# Fitting a nanobody to a sigma factor surface

How can a binder cover exposed aromatic and aliphatic side chains while also satisfying the acidic groups beside them? Nonpolar groups gain from being shielded from water, whereas a buried carboxylate needs a partner. This largely helical site, on a bacterial RNA polymerase sigma factor 70 region 4 type 2 domain-containing protein, makes both demands.

Target sequence: MNNETFTRVAEKIRELHSSYADILSLKFFYYYEDEEISRILNITPENVRTRLHRARKSLIRLLSQEQEATNHE

Starting binder, a 120-residue nanobody (VHH): QVQLVESGGGLVQAGGSLRLSCAASGFTASDYALNWFRRAPGKEREFVAAIIQIGDRTFYTDSVQGRFTISRDHAKNTVSLQMNSLRPEDTAVYYCAAIIRRDGKRSEYWGQGTRVTVSA

Folding the sequences together gives this model.
């Protein structure tokens, strides 16, 4: 991932609700293992998986909205 | 290369305070998370606190929430753990750890630890 793409994604993660932003950052930018995330956030391993799934979907939706917003019409 | 050096450990009475410091060298500040772990006698190493660069978000294990504060000085490339209202059960060797993302790979670096003893 180049610096511009990393910065853009990190910026969008900060726009999410903190619970989604936190788990995405821990997992994908800092490479914490799911068991570590479970302890850090004090949630069950099942909840780690579910929240990651939801957080990824929210991020994808937000990134799609950015592309629509930057059209020059 | 990457080095982490902890300092600030010592003996303190219950209810007292200590400030631990971790000096990090050999890597850029933009690509890492900093953590404190601790190991009490006869126990496994456990997570205490973390600070990540994205939004300077902080995380704490439940038993230290409200008593410990992790902070980072980006200019000095240091992280600190302010420990207030210390209890005998906080007695442990405290380790600073860095988790670094490089080229899609996770690298993990540990300091040698600093001993904290909290007397009743």
């Amino acid at each position: 991932m180049n610096n511009e793409t990393f910065t853009r994604v990190a910026e969008k993660i900060r726009e999410l609700h903190s619970s989604y932003a936190d788990i995405l950052s821990l997992k994908f930018f800092y490479y914490y293992e799911d068991e570590e995330i479970s302890r850090i956030l004090n949630i069950t391993p099942e909840n780690v998986r579910t929240r990651l799934h939801r957080a990824r979907k929210s991020l994808i939706r937000l990134l799609s909205q950015e592309q629509e917003a930057t059209n020059h019409e | 290369q990457v080095q982490l050096v902890e300092s600030g450990g010592g003996l303190v009475q219950a209810g007292g305070s200590l400030r631990l410091s971790c000096a990090a060298s050999g890597f850029t500040a933009s690509d890492y998370a900093l953590n404190w772990f601790r190991r009490a006698p006869g126990k496994e190493r456990e997570f205490v606190a973390a600070i990540i660069q994205i939004g300077d978000r902080t995380f704490y294990t439940d038993s230290v929430q409200g008593r410990f504060t992790i902070s980072r000085d980006h200019a000095k490339n240091t992280v600190s753990l302010q420990m207030n209202s210390l209890r005998p059960e906080d007695t442990a060797v405290y380790y600073c750890a860095a988790i670094i993302r490089r080229d899609g790979k996770r690298s993990e670096y540990w300091g040698q630890g600093t001993r904290v003893t909290v007397s009743a």

All structures and outcomes here are computed by a structure prediction model rather than measured, and real binding may differ. Numbering is sequential along each chain, with no antibody scheme. Mutations are always in the binder, and each mutant is built on and compared with the best design so far, the incumbent.

## Arg57 to Asn and Arg101 to Lys

Arg57 in CDR2 forms a salt bridge with target Asp22, while Arg101 in CDR3 lies against target Phe29 and Tyr31. What happens when they become Asn and Lys?

Predicted binding is weaker, and the model cannot place the mutant reliably. Asn gives up a charge and Lys a flat guanidinium group suited to aromatic rings, but this pair cannot separate the two effects.

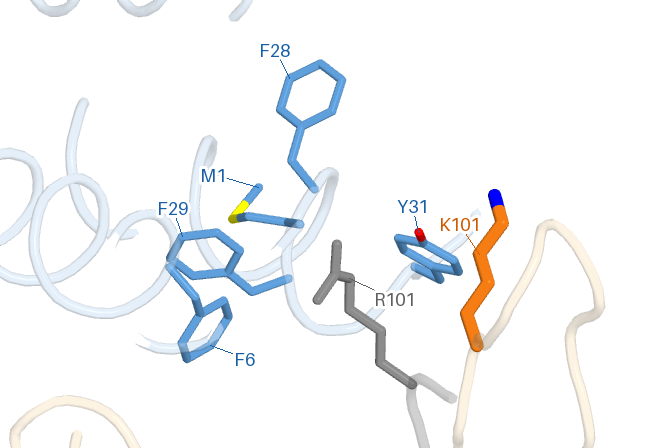
Arg101 to Lys, overlaid on the earlier pose near target Phe29 and Tyr31, with the old side chain gray, the new one orange and target residues blue. In every panel, a dashed line is a polar contact in that particular model; the text counts only contacts that most of the models share.

## Ile54 to Val and Arg57 to Tyr

Ile54 in CDR2 touches target Arg14, Phe29 and Tyr30, with a backbone hydrogen bond to Tyr30. How does Val fare here, with Tyr replacing the Arg57 that pairs with target Asp22?

This mutant is predicted to bind more weakly. No dependable pose emerges, and either the smaller nonpolar surface at 54 or the missing charge at 57 could be responsible.

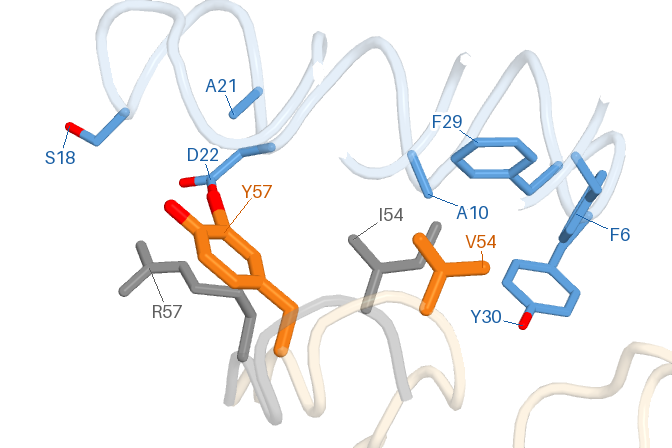
Ile54 to Val and Arg57 to Tyr, near target Asp22, Phe29 and Tyr30.

## Arg57 to Asn

What if the only change is Asn for Arg57, the partner of target Asp22?

The predicted effect is negative, and the binding geometry becomes uncertain. Asn is short and neutral, so the lost salt bridge is the likely cause.

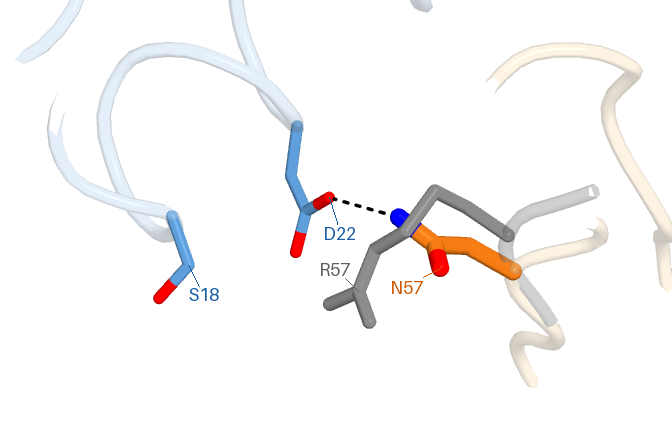
Arg57 to Asn beside target Ser18 and Asp22.

## Gly55 to Asn

Gly55 in CDR2 only grazes target Arg14. What does an Asn side chain do here?

It is predicted to weaken binding, and leaves no trustworthy pose to inspect. The loop may need glycine's small size or its tolerance of unusual backbone angles.

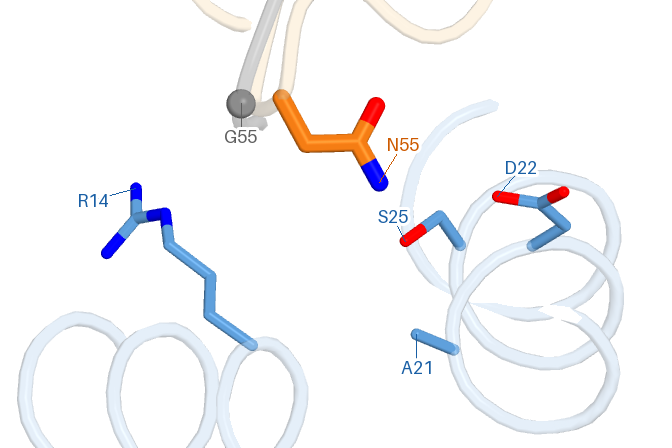
Gly55 to Asn near target Arg14, Asp22 and Ser25.

## Phe59 to Lys

Phe59 in CDR2 rests against target Asp22, Leu26, Ile40 and Leu41. How does Lys suit these neighbours?

By the model, the mutant is less likely to bind, and its placement is unresolved. Lys could in principle pair with the aspartate, but its charge probably fits poorly on an otherwise hydrophobic patch.

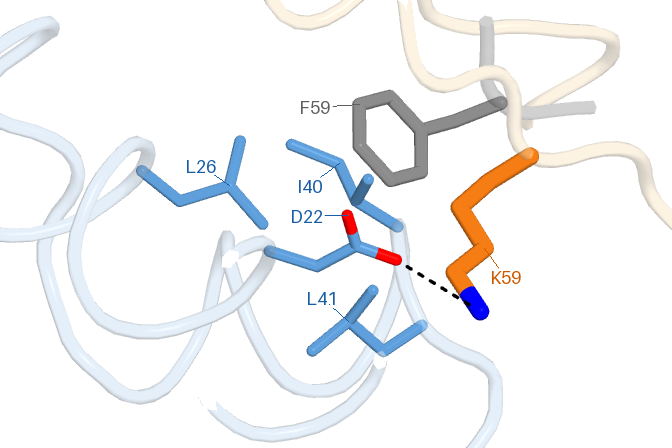
Phe59 to Lys among target Asp22, Leu26, Ile40 and Leu41.

## Arg106 to Leu

Arg106 in CDR3 lies along target Tyr31, hydrogen bonds to its backbone and forms salt bridges with target Glu33 and Glu36. What follows from putting Leu here?

Predicted binding is weaker, with no convincing arrangement of the complex. Leu might still cover a ring, but it can supply neither the hydrogen bond nor the charge, which plausibly explains the decline.

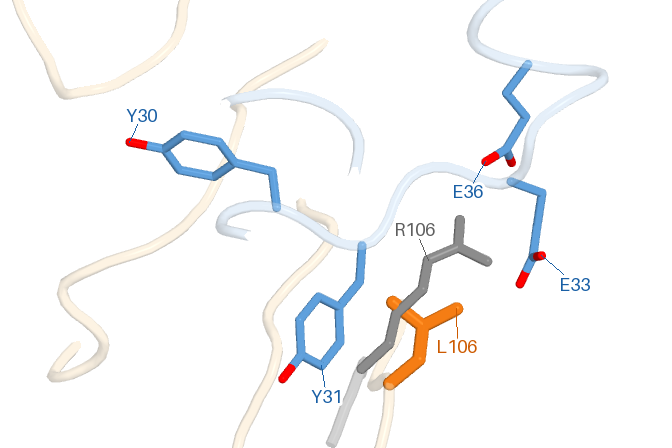
Arg106 to Leu, overlaid on the earlier pose near target Tyr31, Glu33 and Glu36.

## Gln53 to Asp and Arg101 to Pro

Gln53 in CDR2 makes a backbone hydrogen bond to target Tyr30, and Arg101 contacts target Phe29 and Tyr31. How do Asp and Pro compare?

The mutant is predicted to bind more tightly and replaces the starting design as the incumbent. Both positions keep their contacts, while binder Arg106 loses its salt bridge to target Glu33, so the contacts do not explain the gain. Pro may stiffen CDR3 usefully, but neither mutation can be credited alone.

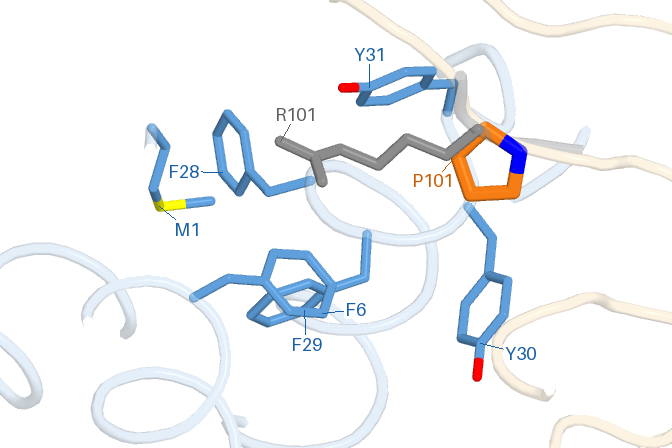
Arg101 to Pro near target Phe29, Tyr30 and Tyr31.

## Pro101 to Ile

Pro101 now sits against target Phe29 and Tyr31. What is the effect of Ile, also nonpolar?

Ile is predicted to weaken binding, so Pro stays. The new side chain meets target Tyr31 but no longer Phe29. Proline's compact ring may hold the loop in a better-fitting shape.

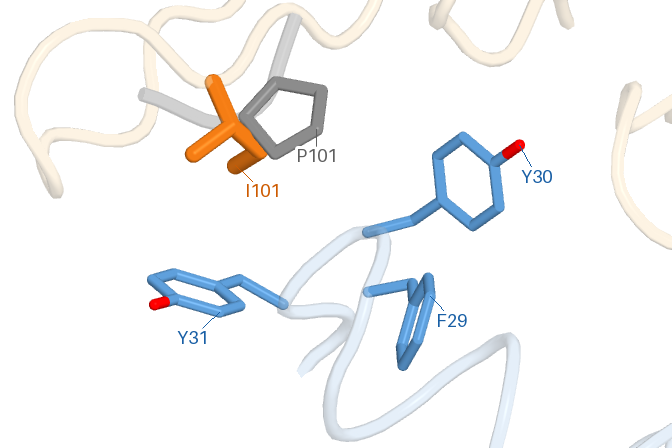
Pro101 to Ile beside target Phe29, Tyr30 and Tyr31.

## Arg57 to Asn, alongside Asp53 and Pro101

In this incumbent, Arg57 both presses against target Asp22 and pairs with its charge. How does Asn fare in this setting?

Predicted binding is far weaker, and the model settles on no reliable pose. The same mutation has now lost ground in two backgrounds, supporting the inference that the salt bridge matters.

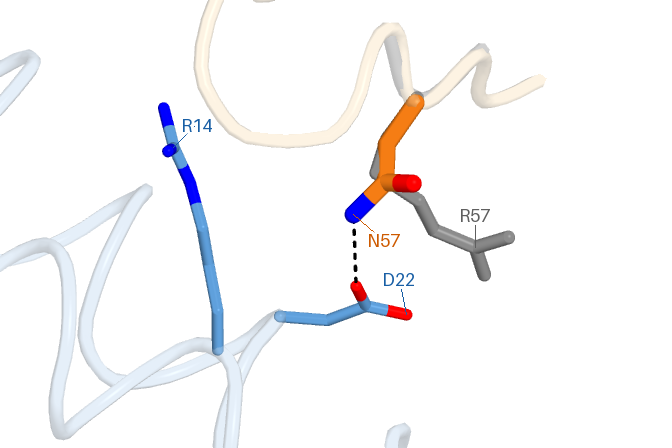
Arg57 to Asn near target Arg14 and Asp22.

## Ile52 to Leu and Gly55 to Asp

Ile52 in CDR2 contacts target Tyr30, and Gly55 brushes target Arg14. What comes of making them Leu and Asp?

The predicted effect is negative. Leu52 keeps target Tyr30 and adds Leu26, while Asp55 hardly reaches target Arg14 and forms no salt bridge. Losing glycine may again be costly, although Leu could also contribute.

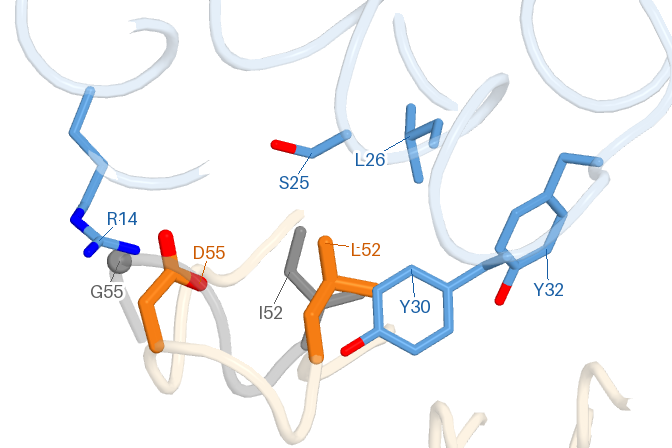
Ile52 to Leu and Gly55 to Asp, near target Arg14, Leu26 and Tyr30.

## Phe59 to Gln

Phe59 still covers target Asp22, Leu26, Ile40 and Leu41. How does Gln, polar but uncharged, compare?

The mutant is far less likely to bind, by the model, and cannot be positioned with confidence. Taken with the Lys result, this suggests that the patch needs a broad nonpolar partner, and that merely avoiding charge is not enough.

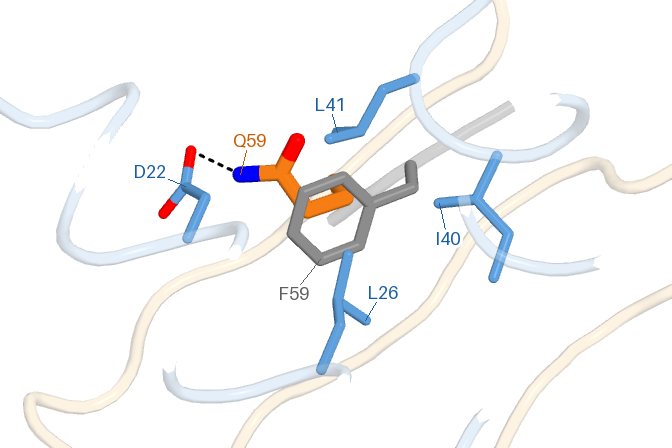
Phe59 to Gln among target Asp22, Leu26, Ile40 and Leu41.

## Ile54 to Leu

Ile54 nestles against target Phe29 and Tyr30, with its backbone bond to the latter. Does switching to the isomer Leu matter?

The switch is predicted to weaken binding. Leu retains the same partners and hydrogen bond, so the contacts offer no explanation. Isoleucine's branch close to the backbone may suit the loop better.

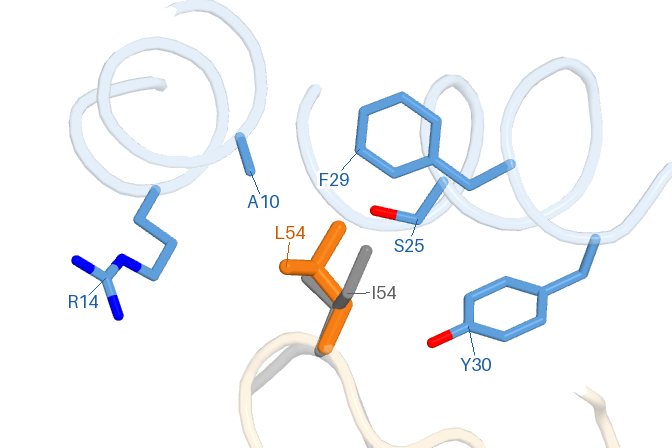
Ile54 to Leu near target Phe29 and Tyr30.

## Asp53 to Ser

Asp53 engages target Tyr30 through a backbone hydrogen bond. What happens with the smaller, neutral Ser?

Predicted binding is stronger, and Ser53 joins Pro101 in the incumbent. The backbone bond persists, and binder Arg106 again reaches target Glu33 and forms a salt bridge. Removing a negative charge may help near an acidic surface, which hints that Asp was not the source of the earlier gain.

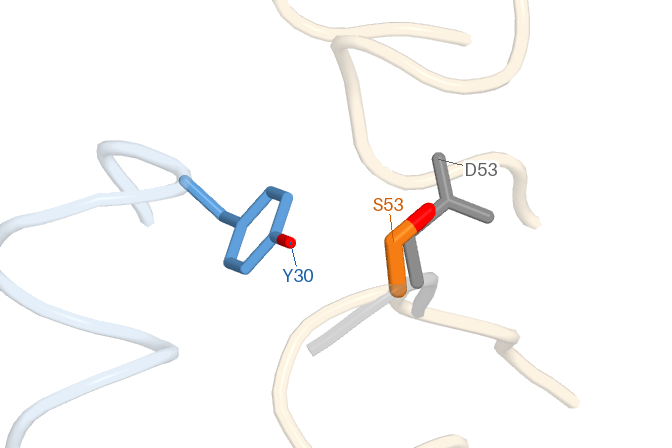
Asp53 to Ser beside target Tyr30.

## Ala33 to Trp

Ala33 in CDR1 touches target Tyr30 and Tyr32. What does the large ring system of Trp do here?

It is predicted to weaken binding greatly, and no credible pose results. Where a methyl group already reaches the tyrosines, an indole probably has no room.

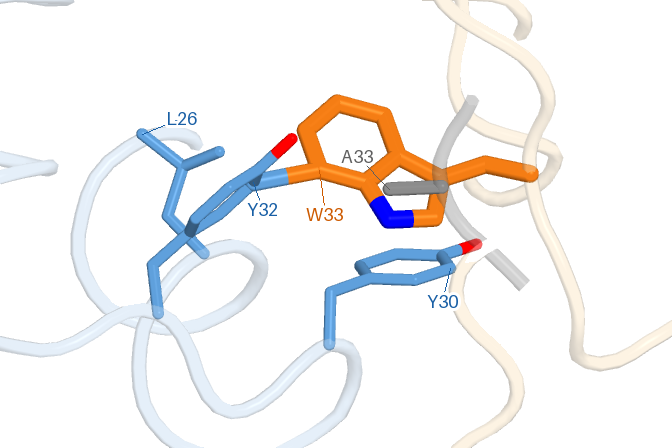
Ala33 to Trp near target Leu26, Tyr30 and Tyr32.

## Ile100 to Gly

Ile100 in CDR3 makes no lasting contact with the target. What if it becomes Gly?

The mutant is predicted to bind more tightly, so Gly100 is carried forward. Gly only skims target Tyr30, while binder Ile54 loses a contact with target Ala10 and binder Arg106 parts from target Glu33. These changes do not account for the gain; perhaps glycine lets CDR3 settle with less strain beside Pro101.

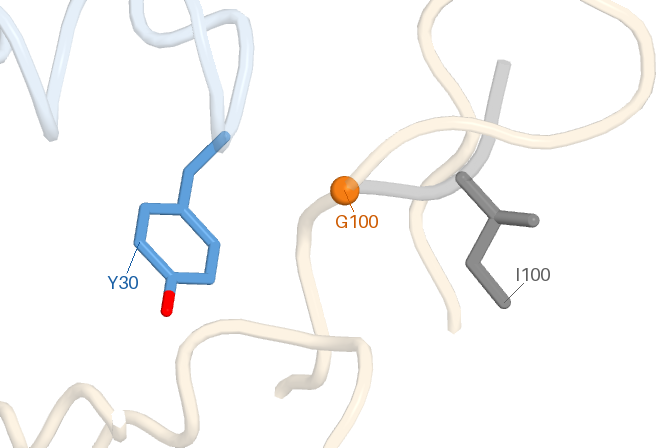
Ile100 to Gly beside target Tyr30.

## Lys105 to Arg

Lys105 in CDR3 makes only glancing contact with target Tyr31. How does Arg compare?

Predicted binding is essentially unchanged, and the incumbent keeps Lys. Arg touches the tyrosine just as lightly, suggesting that this position is too peripheral to distinguish the two cations.

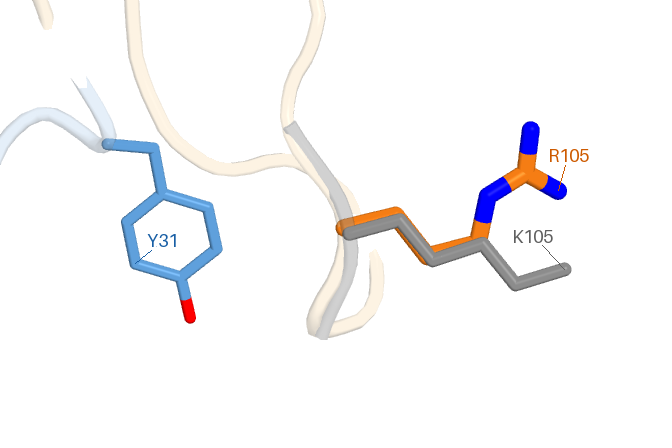
Lys105 to Arg beside target Tyr31.

## Gln53 to Ser, Ile100 to Gly and Arg101 to Pro together

The best design overall carries these three mutations and is predicted to bind far more tightly than the start, with a confidently modelled interface.

Its sequence: QVQLVESGGGLVQAGGSLRLSCAASGFTASDYALNWFRRAPGKEREFVAAIISIGDRTFYTDSVQGRFTISRDHAKNTVSLQMNSLRPEDTAVYYCAAIGPRDGKRSEYWGQGTRVTVSA

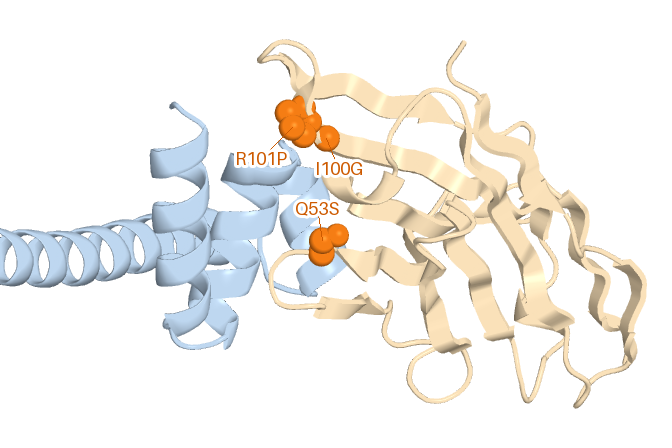
The final complex, with the target pale blue, the binder pale orange and side chains that differ from the start as orange spheres.

## What this target wants from a binder

The predictions favor a close fit around the target's aromatic stretch from Phe29 to Tyr32. The binder meets it with small Ala33, nonpolar Ile52, Ile54, Ile99 and Pro101, and hydrogen bonds from Asn35 and the backbone at 53 and 54. On the neighbouring aliphatic patch, they favor a nonpolar ring at binder position 59. Framework Phe47 and Asp62 contact target Ile40 and Asn42 respectively, though no mutant tests them.

For the acidic groups, the predictions favor long, positive side chains: binder Arg57 for target Asp22, and binder Arg106 for target Glu36 and the Tyr31 backbone. The bridge to target Glu33 appears dispensable. Within the binder's loops they favor neutral Ser at 53, Gly at 55 and 100, and Pro at 101, the last three perhaps for their effect on backbone shape.

The changes to avoid, by the model, are bulk at binder position 33, polar or charged residues at 59, loss of the arginine at 57 or 106, a side chain at 55, and even the modest exchange of Ile for Leu at 54.